# Fitting a minibinder to a STAS/SEC14 domain

Let's begin with the surface our binder is to cover. It is a patch of helices and adjoining loops, where aromatic and other nonpolar side chains lie among polar and charged ones. It belongs to a STAS/SEC14 domain-containing protein from Pirellulaceae, and our sequence may be just one domain of that protein.

Here is the target: MVKLSVQQLEHSDYLEFICSGDSVPGDWEELVEVVLQECQRTGKSAVLVDGLNVSTPMDNMTRYRVGLLVAEKFGPSYKIAALTPREHINFFWETVAHNRGAKVKTASDRDTLVTWLREAE

And here is the starting minibinder, 72 residues long: MSEDYAVPDAMIEVDGEIYFLIVRYEEGELRAYLMGPGENPEEVELDDAARRALFEGDEATVAHFKEYIRRQ

Modelled complex:
Amino acid sequence: MVKLSVQQLEHSDYLEFICSGDSVPGDWEELVEVVLQECQRTGKSAVLVDGLNVSTPMDNMTRYRVGLLVAEKFGPSYKIAALTPREHINFFWETVAHNRGAKVKTASDRDTLVTWLREAE
Amino acid sequence: MSEDYAVPDAMIEVDGEIYFLIVRYEEGELRAYLMGPGENPEEVELDDAARRALFEGDEATVAHFKEYIRRQ
């Protein structure tokens, strides 16, 4: 049973995934696959995941698994930004992914993330 | 060496409890942190033994920090 609600929005230079509700085990891992498939379909390599309306933060086990998956699936080829409530940020998933070569950033401010996504490679 | 610091984090189980190790470069220094499933990272010392374990690889690293956790 999937409780995470995900709405996709395509911008000219990045994909956006708007998440809300409560997640159940496996929802975030499944989202990683969806994001990869949509990047491949559209040719976009910049992604914003908006989690401001997610009720339950990932626990650290999920953060670890997601960090590993993001690095494995995206590597340095994609930029993945996570818009996250300030009180839910501990940087763990980002650190795991970054240590393995991924280009990732977490913040509670949308403009910071969109600016970062648009920075030249 | 192209892989001299390729494995800076680990999942470590001690007596049924799960811990996570993160190693990061911060301000030109290598720093290590431990955390539980619902806990924020807390810095731990990277003495010479810990640094040797990190260099030796994943099994040595897990063994070193298991021992560290048990002594706390």

Every structure and every effect on binding that we discuss is computed by a model, and none is measured. Each variant is made from the running best and compared with it. At first that is the starting design, which the model cannot place on the target with any certainty.

## The binder's second and third strands

We start with M35R, in the binder's third strand. Without a dependable pose, we can't say what the methionine touches. For this binder, M35R is predicted to hinder binding. The arginine version has no dependable pose either, so there are no contacts to explain the result. We keep the starting design.

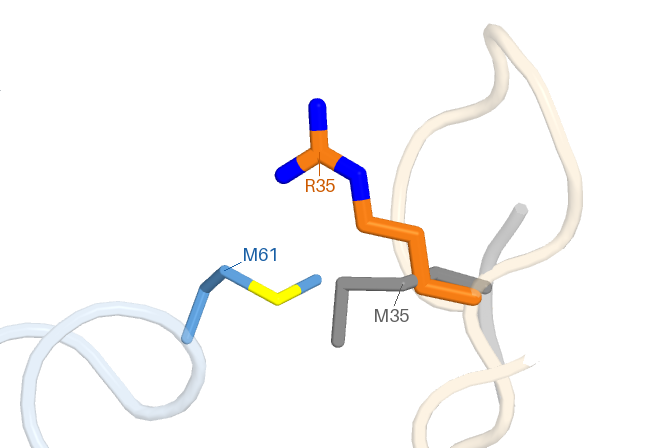
M35R near target M61, with the old binder laid onto the new pose; in the close-ups, the old side chain is gray, the new one orange and the target's residues blue. In every panel, a dashed line is a polar contact in that particular model; only those that persist from model to model count as bonds in the text.

Now take I22M, in the second strand, where the isoleucine likewise has no contacts we can trust. The short version for I22M: likely much better binding. The model now settles on a pose, with binder M22 resting against target F92 and T95. Methionine is longer than isoleucine, unbranched and more flexible, and its sulfur is comfortable beside aromatic rings. Perhaps that lets it fit where the stiffer isoleucine cannot. I22M becomes the running best.

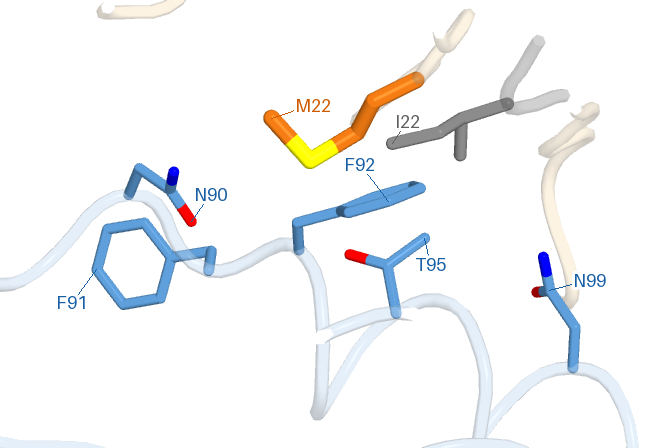
I22M, with target N90, F91, F92, T95 and N99.

Next is M35P. We can now see that the binder's M35 lies against target N60 and F92. Once the M35P variant is considered, binding is expected to decrease sharply relative to the running best. Proline only grazes N60 and loses F92 altogether. It is short, and it lacks the backbone NH that strands use to pair, so it may both miss the aromatic ring and disturb the sheet. Methionine stays.

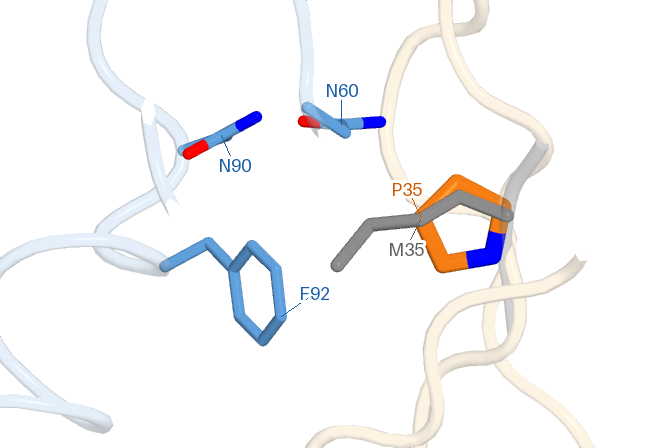
M35P, with target N60, N90 and F92.

Back in the second strand, we try F20S. The binder's phenylalanine nestles among target N60, M61, Y64 and F92. The predicted affinity of the F20S variant, set against the running best, comes out far behind. With serine, the model no longer finds a convincing placement. A small polar group presumably cannot stand in for a ring among those largely nonpolar neighbors, and we keep F20.

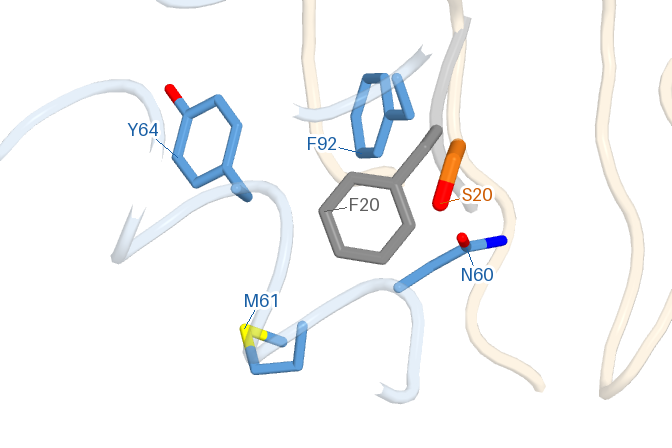
F20S, with target N60, M61, Y64 and F92.

M35R comes up again, this time in the binder carrying M22, where M35 contacts target N60 and F92. In this setting, M35R is predicted to hinder binding severely. The pose becomes uncertain. Arginine has plenty of length, but it ends in a charged group that is costly to take out of water. Taken with proline, it suggests that this spot prefers a flexible, nonpolar side chain. The running best is unchanged.

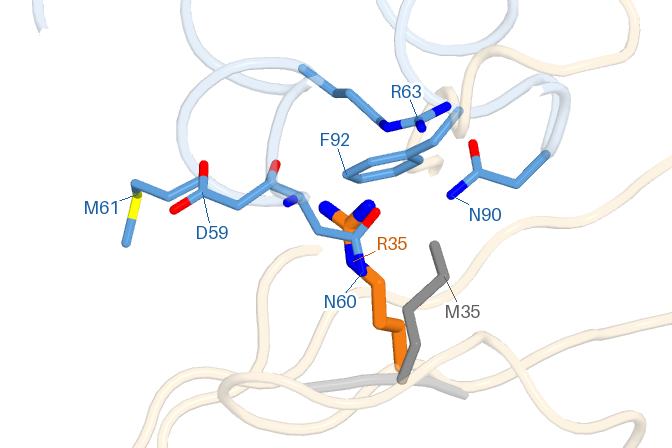
M35R, with the variant laid onto the earlier design's pose, among target D59, N60, M61, R63, N90 and F92.

## The binder's loop and the sheet beside it

Just beyond the third strand is a loop, and there we make P37V. The proline's backbone forms a hydrogen bond with the backbone of target N60. The short version for P37V: likely better binding. Valine keeps that bond, adds further backbone hydrogen bonding to N60, and leans against target D59. Remember that replacing proline frees a backbone NH and relaxes the local geometry. That change and the new side-chain contact could both contribute. We carry V37 forward with M22.

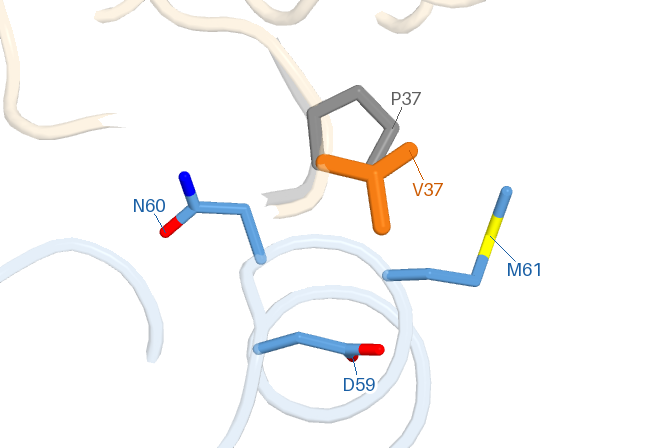
P37V, with target D59, N60 and M61.

We return to the sheet for F20Q, replacing the ring that sits among target N60, M61, Y64 and F92. With this variant, binding is expected to fall far below that of the running best. Again the model loses its hold on the pose. Glutamine restores some of the bulk that serine lacks, but its polar amide is probably a poor substitute for a broad, greasy ring. F20 remains.

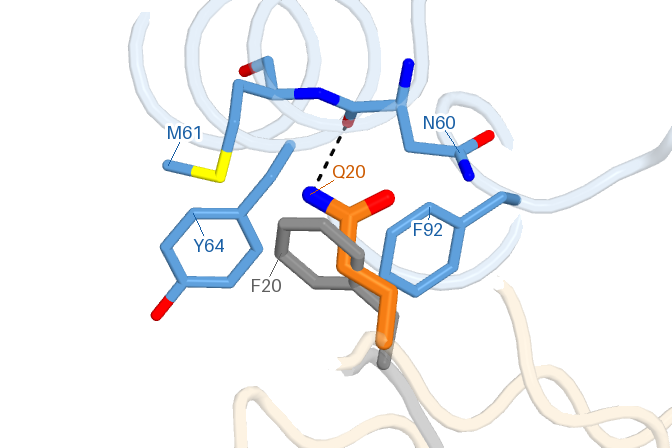
F20Q, with target N60, M61, Y64 and F92.

What about V37S? The binder's valine touches target D59 and hydrogen-bonds to N60 through its backbone. The modelled affinity of V37S, set against the running best, comes out behind. Serine preserves the hydrogen bonds but gives up the D59 contact, and nearby, binder I18 parts from target M61. So the backbone bonds seem to be only part of the story, with valine's nonpolar bulk adding something of its own. We stay with valine.

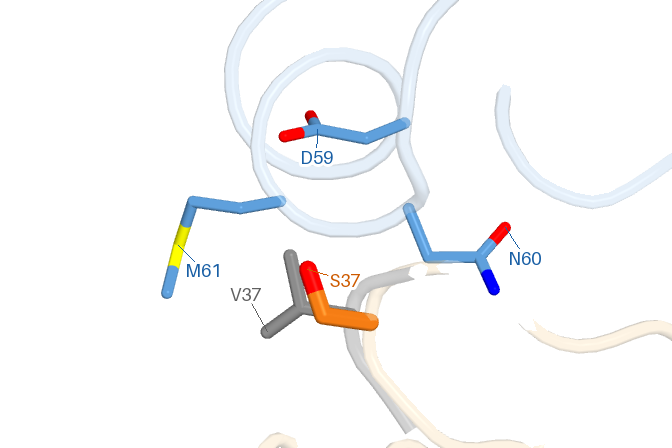
V37S, with target D59, N60 and M61.

Now consider F20Y, which adds a hydroxyl to the ring in contact with target N60, M61, Y64 and F92. For this binder, F20Y is predicted to hinder binding greatly. No reliable pose remains, even though the aromatic ring is still there. One reading is that the site is snug, leaving the hydroxyl without room or without a hydrogen-bonding partner. We keep phenylalanine.

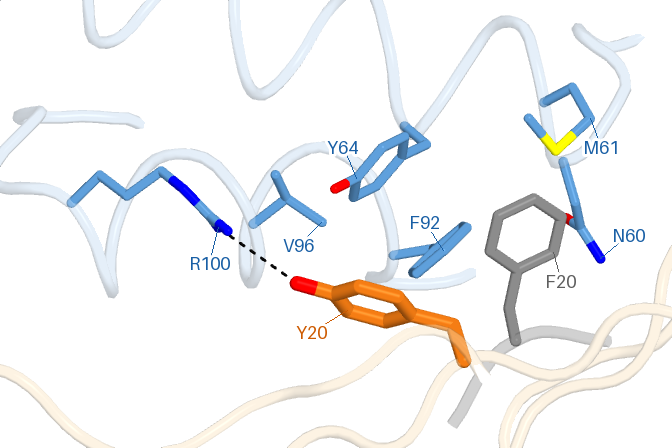
F20Y, with target N60, M61, Y64, F92, V96 and R100.

M35P is tried again, now with V37 close by, and the methionine still meets target N60 and F92. The short version: likely much worse binding. As before, proline makes only glancing contact with N60 and none with F92. The altered loop apparently does not compensate for a short, rigid residue in the strand, so M35 stays.

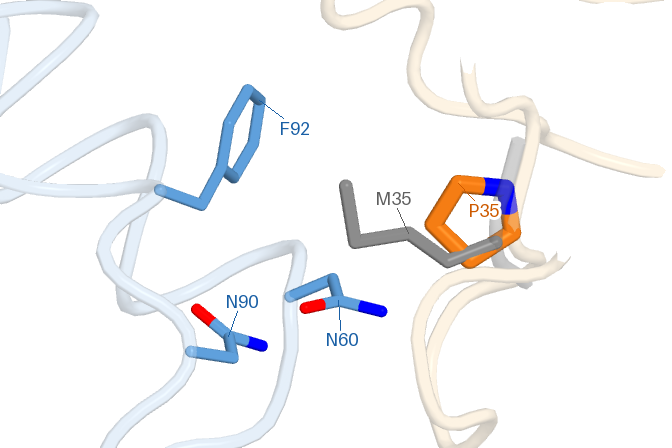
M35P in the binder carrying V37, with target N60, N90 and F92.

Further along the loop we have E39Y. The binder's glutamate hydrogen-bonds to target N60 through its backbone. Once E39Y is considered, binding is expected to decrease relative to the running best. Tyrosine retains that bond and gains no contact for its ring, while binder V37 loses part of its hydrogen bonding to N60. The mutation may nudge the loop out of position, which would explain an effect felt by a neighbor. We leave E39 in place.

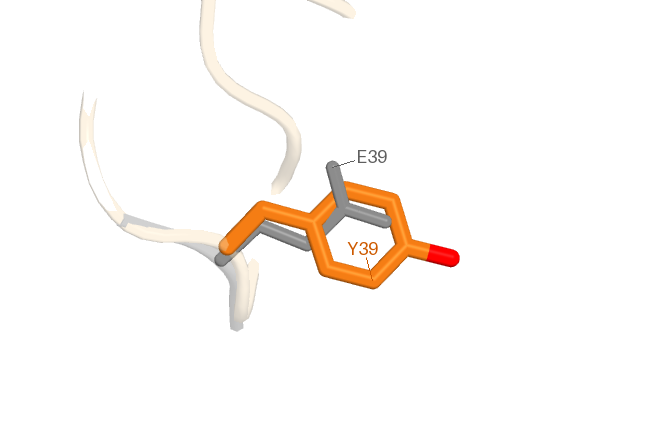
E39Y, with no target residue close enough to be drawn.

F20A trims the binder's ring to a methyl group, at the position surrounded by target N60, M61, Y64 and F92. Its predicted affinity comes out far behind that of the running best. The placement is once more in doubt. Alanine is nonpolar, so added polarity cannot be the whole explanation at this position. Together, these substitutions suggest a need for both phenylalanine's shape and its nonpolar character, and we retain it.

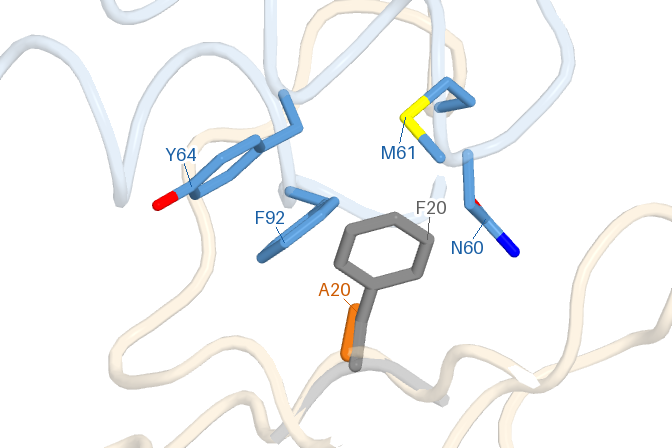
F20A, with the variant laid onto the earlier design's pose, among target N60, M61, Y64 and F92.

Next door is L21E. The binder's leucine only brushes target F92. For this binder, L21E is predicted to hinder binding drastically. The model can no longer place the binder reliably, and so faint a contact hardly explains that. Side chains alternate along a strand, so with F20 and M22 facing the target, L21 probably points into the binder's own core. A charge there could unsettle the fold. Leucine stays.

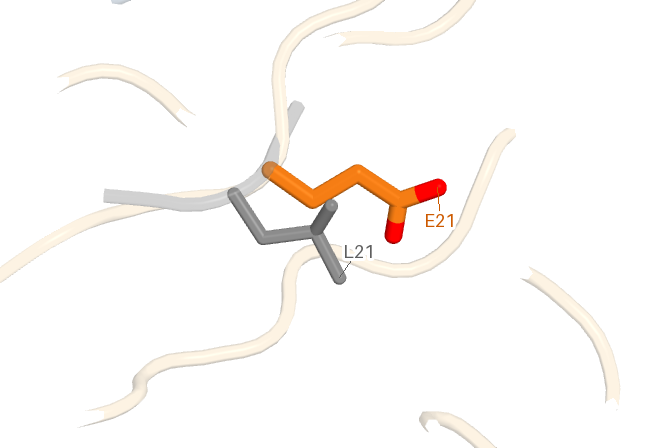
L21E, with no target residue close enough to be drawn.

In the loop again, V37Q replaces the valine that rests on target D59 and bonds through its backbone to N60. The short version for V37Q: likely much worse binding. Like serine, glutamine keeps the hydrogen bonds and loses the D59 contact. A compact nonpolar side chain seems to suit this spot better than a polar one, short or long. The contacts don't tell us why glutamine fares worse than serine. We keep V37.

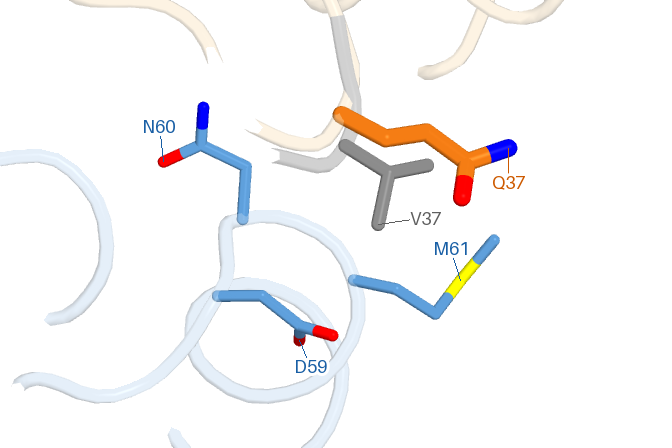
V37Q, with target D59, N60 and M61.

## The binder's first and second strands

Over in the first strand, we make P8A. The binder's proline has just a faint contact with target N99. With P8A, binding is expected to increase relative to the running best. Alanine itself only skims T95 and N99, but look along the strand: binder A6 now settles against target T95 and H98. Removing proline's constraint plausibly lets the strand lie closer to that helix, so the benefit may come through a neighbor. A8 joins M22 and V37 in the running best.

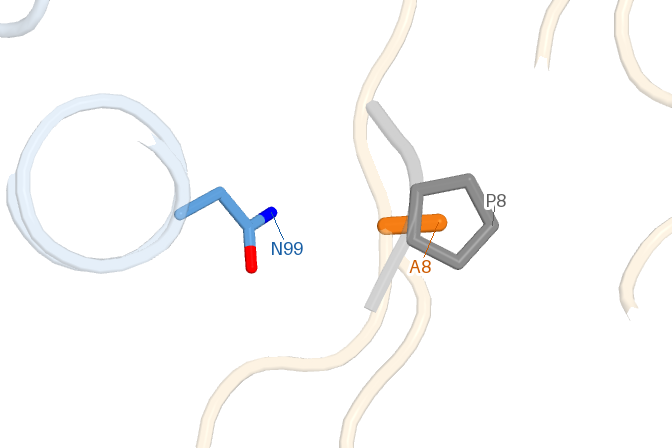
P8A, with target N99.

Now L21M, at the second-strand leucine that lightly touches target F92. The predicted affinity of L21M, set against the running best, comes out about even. Methionine makes the same slight contact. Compared with glutamate, this fits a position that needs a nonpolar side chain to support the binder and has little direct role at the interface. We keep leucine.

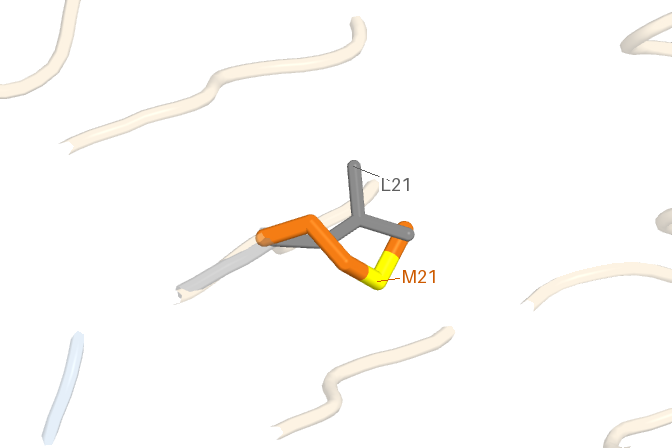
L21M, with no target residue close enough to be drawn.

## What this surface wants

The best design overall carries P8A/I22M/P37V. It has a confidently modelled interface and is predicted to bind far better than the starting design.

Here is its sequence: MSEDYAVADAMIEVDGEIYFLMVRYEEGELRAYLMGVGENPEEVELDDAARRALFEGDEATVAHFKEYIRRQ

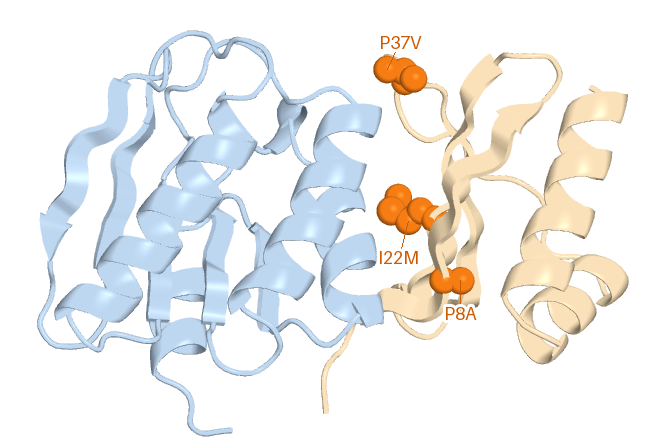
The whole final complex, with the target pale blue, the binder pale orange and the side chains that differ from the start as orange spheres.

The predictions favor a nonpolar center built around target F92. On the binder, that means phenylalanine at 20, also meeting target N60, M61 and Y64; methionine at 22, also reaching F91 and T95; and methionine at 35. Binder M11 and I18 extend the cover over target M61.

At one edge, the predictions favor a loop that offers its backbone to target N60 through binder G36, V37 and E39, with a compact valine against target D59. At the other, they favor alanine over proline at binder position 8, with A6 lying against target T95 and H98.

Polar contacts complete the modelled interface. Binder D9 forms a salt bridge with target R100 and a hydrogen bond with N99, while binder R24 forms a salt bridge with target E94 and a hydrogen bond with T95. Neither is mutated here, so their contribution is untested.

As for what to avoid in the binder, the predictions argue against smaller or more polar residues at 20, even tyrosine. They also disfavor arginine or proline at 35, serine or glutamine at 37, tyrosine at 39 and a negative charge at 21. Above all, they favor well-fitted nonpolar side chains around target F92, on a backbone that can lie close to the surface on either side.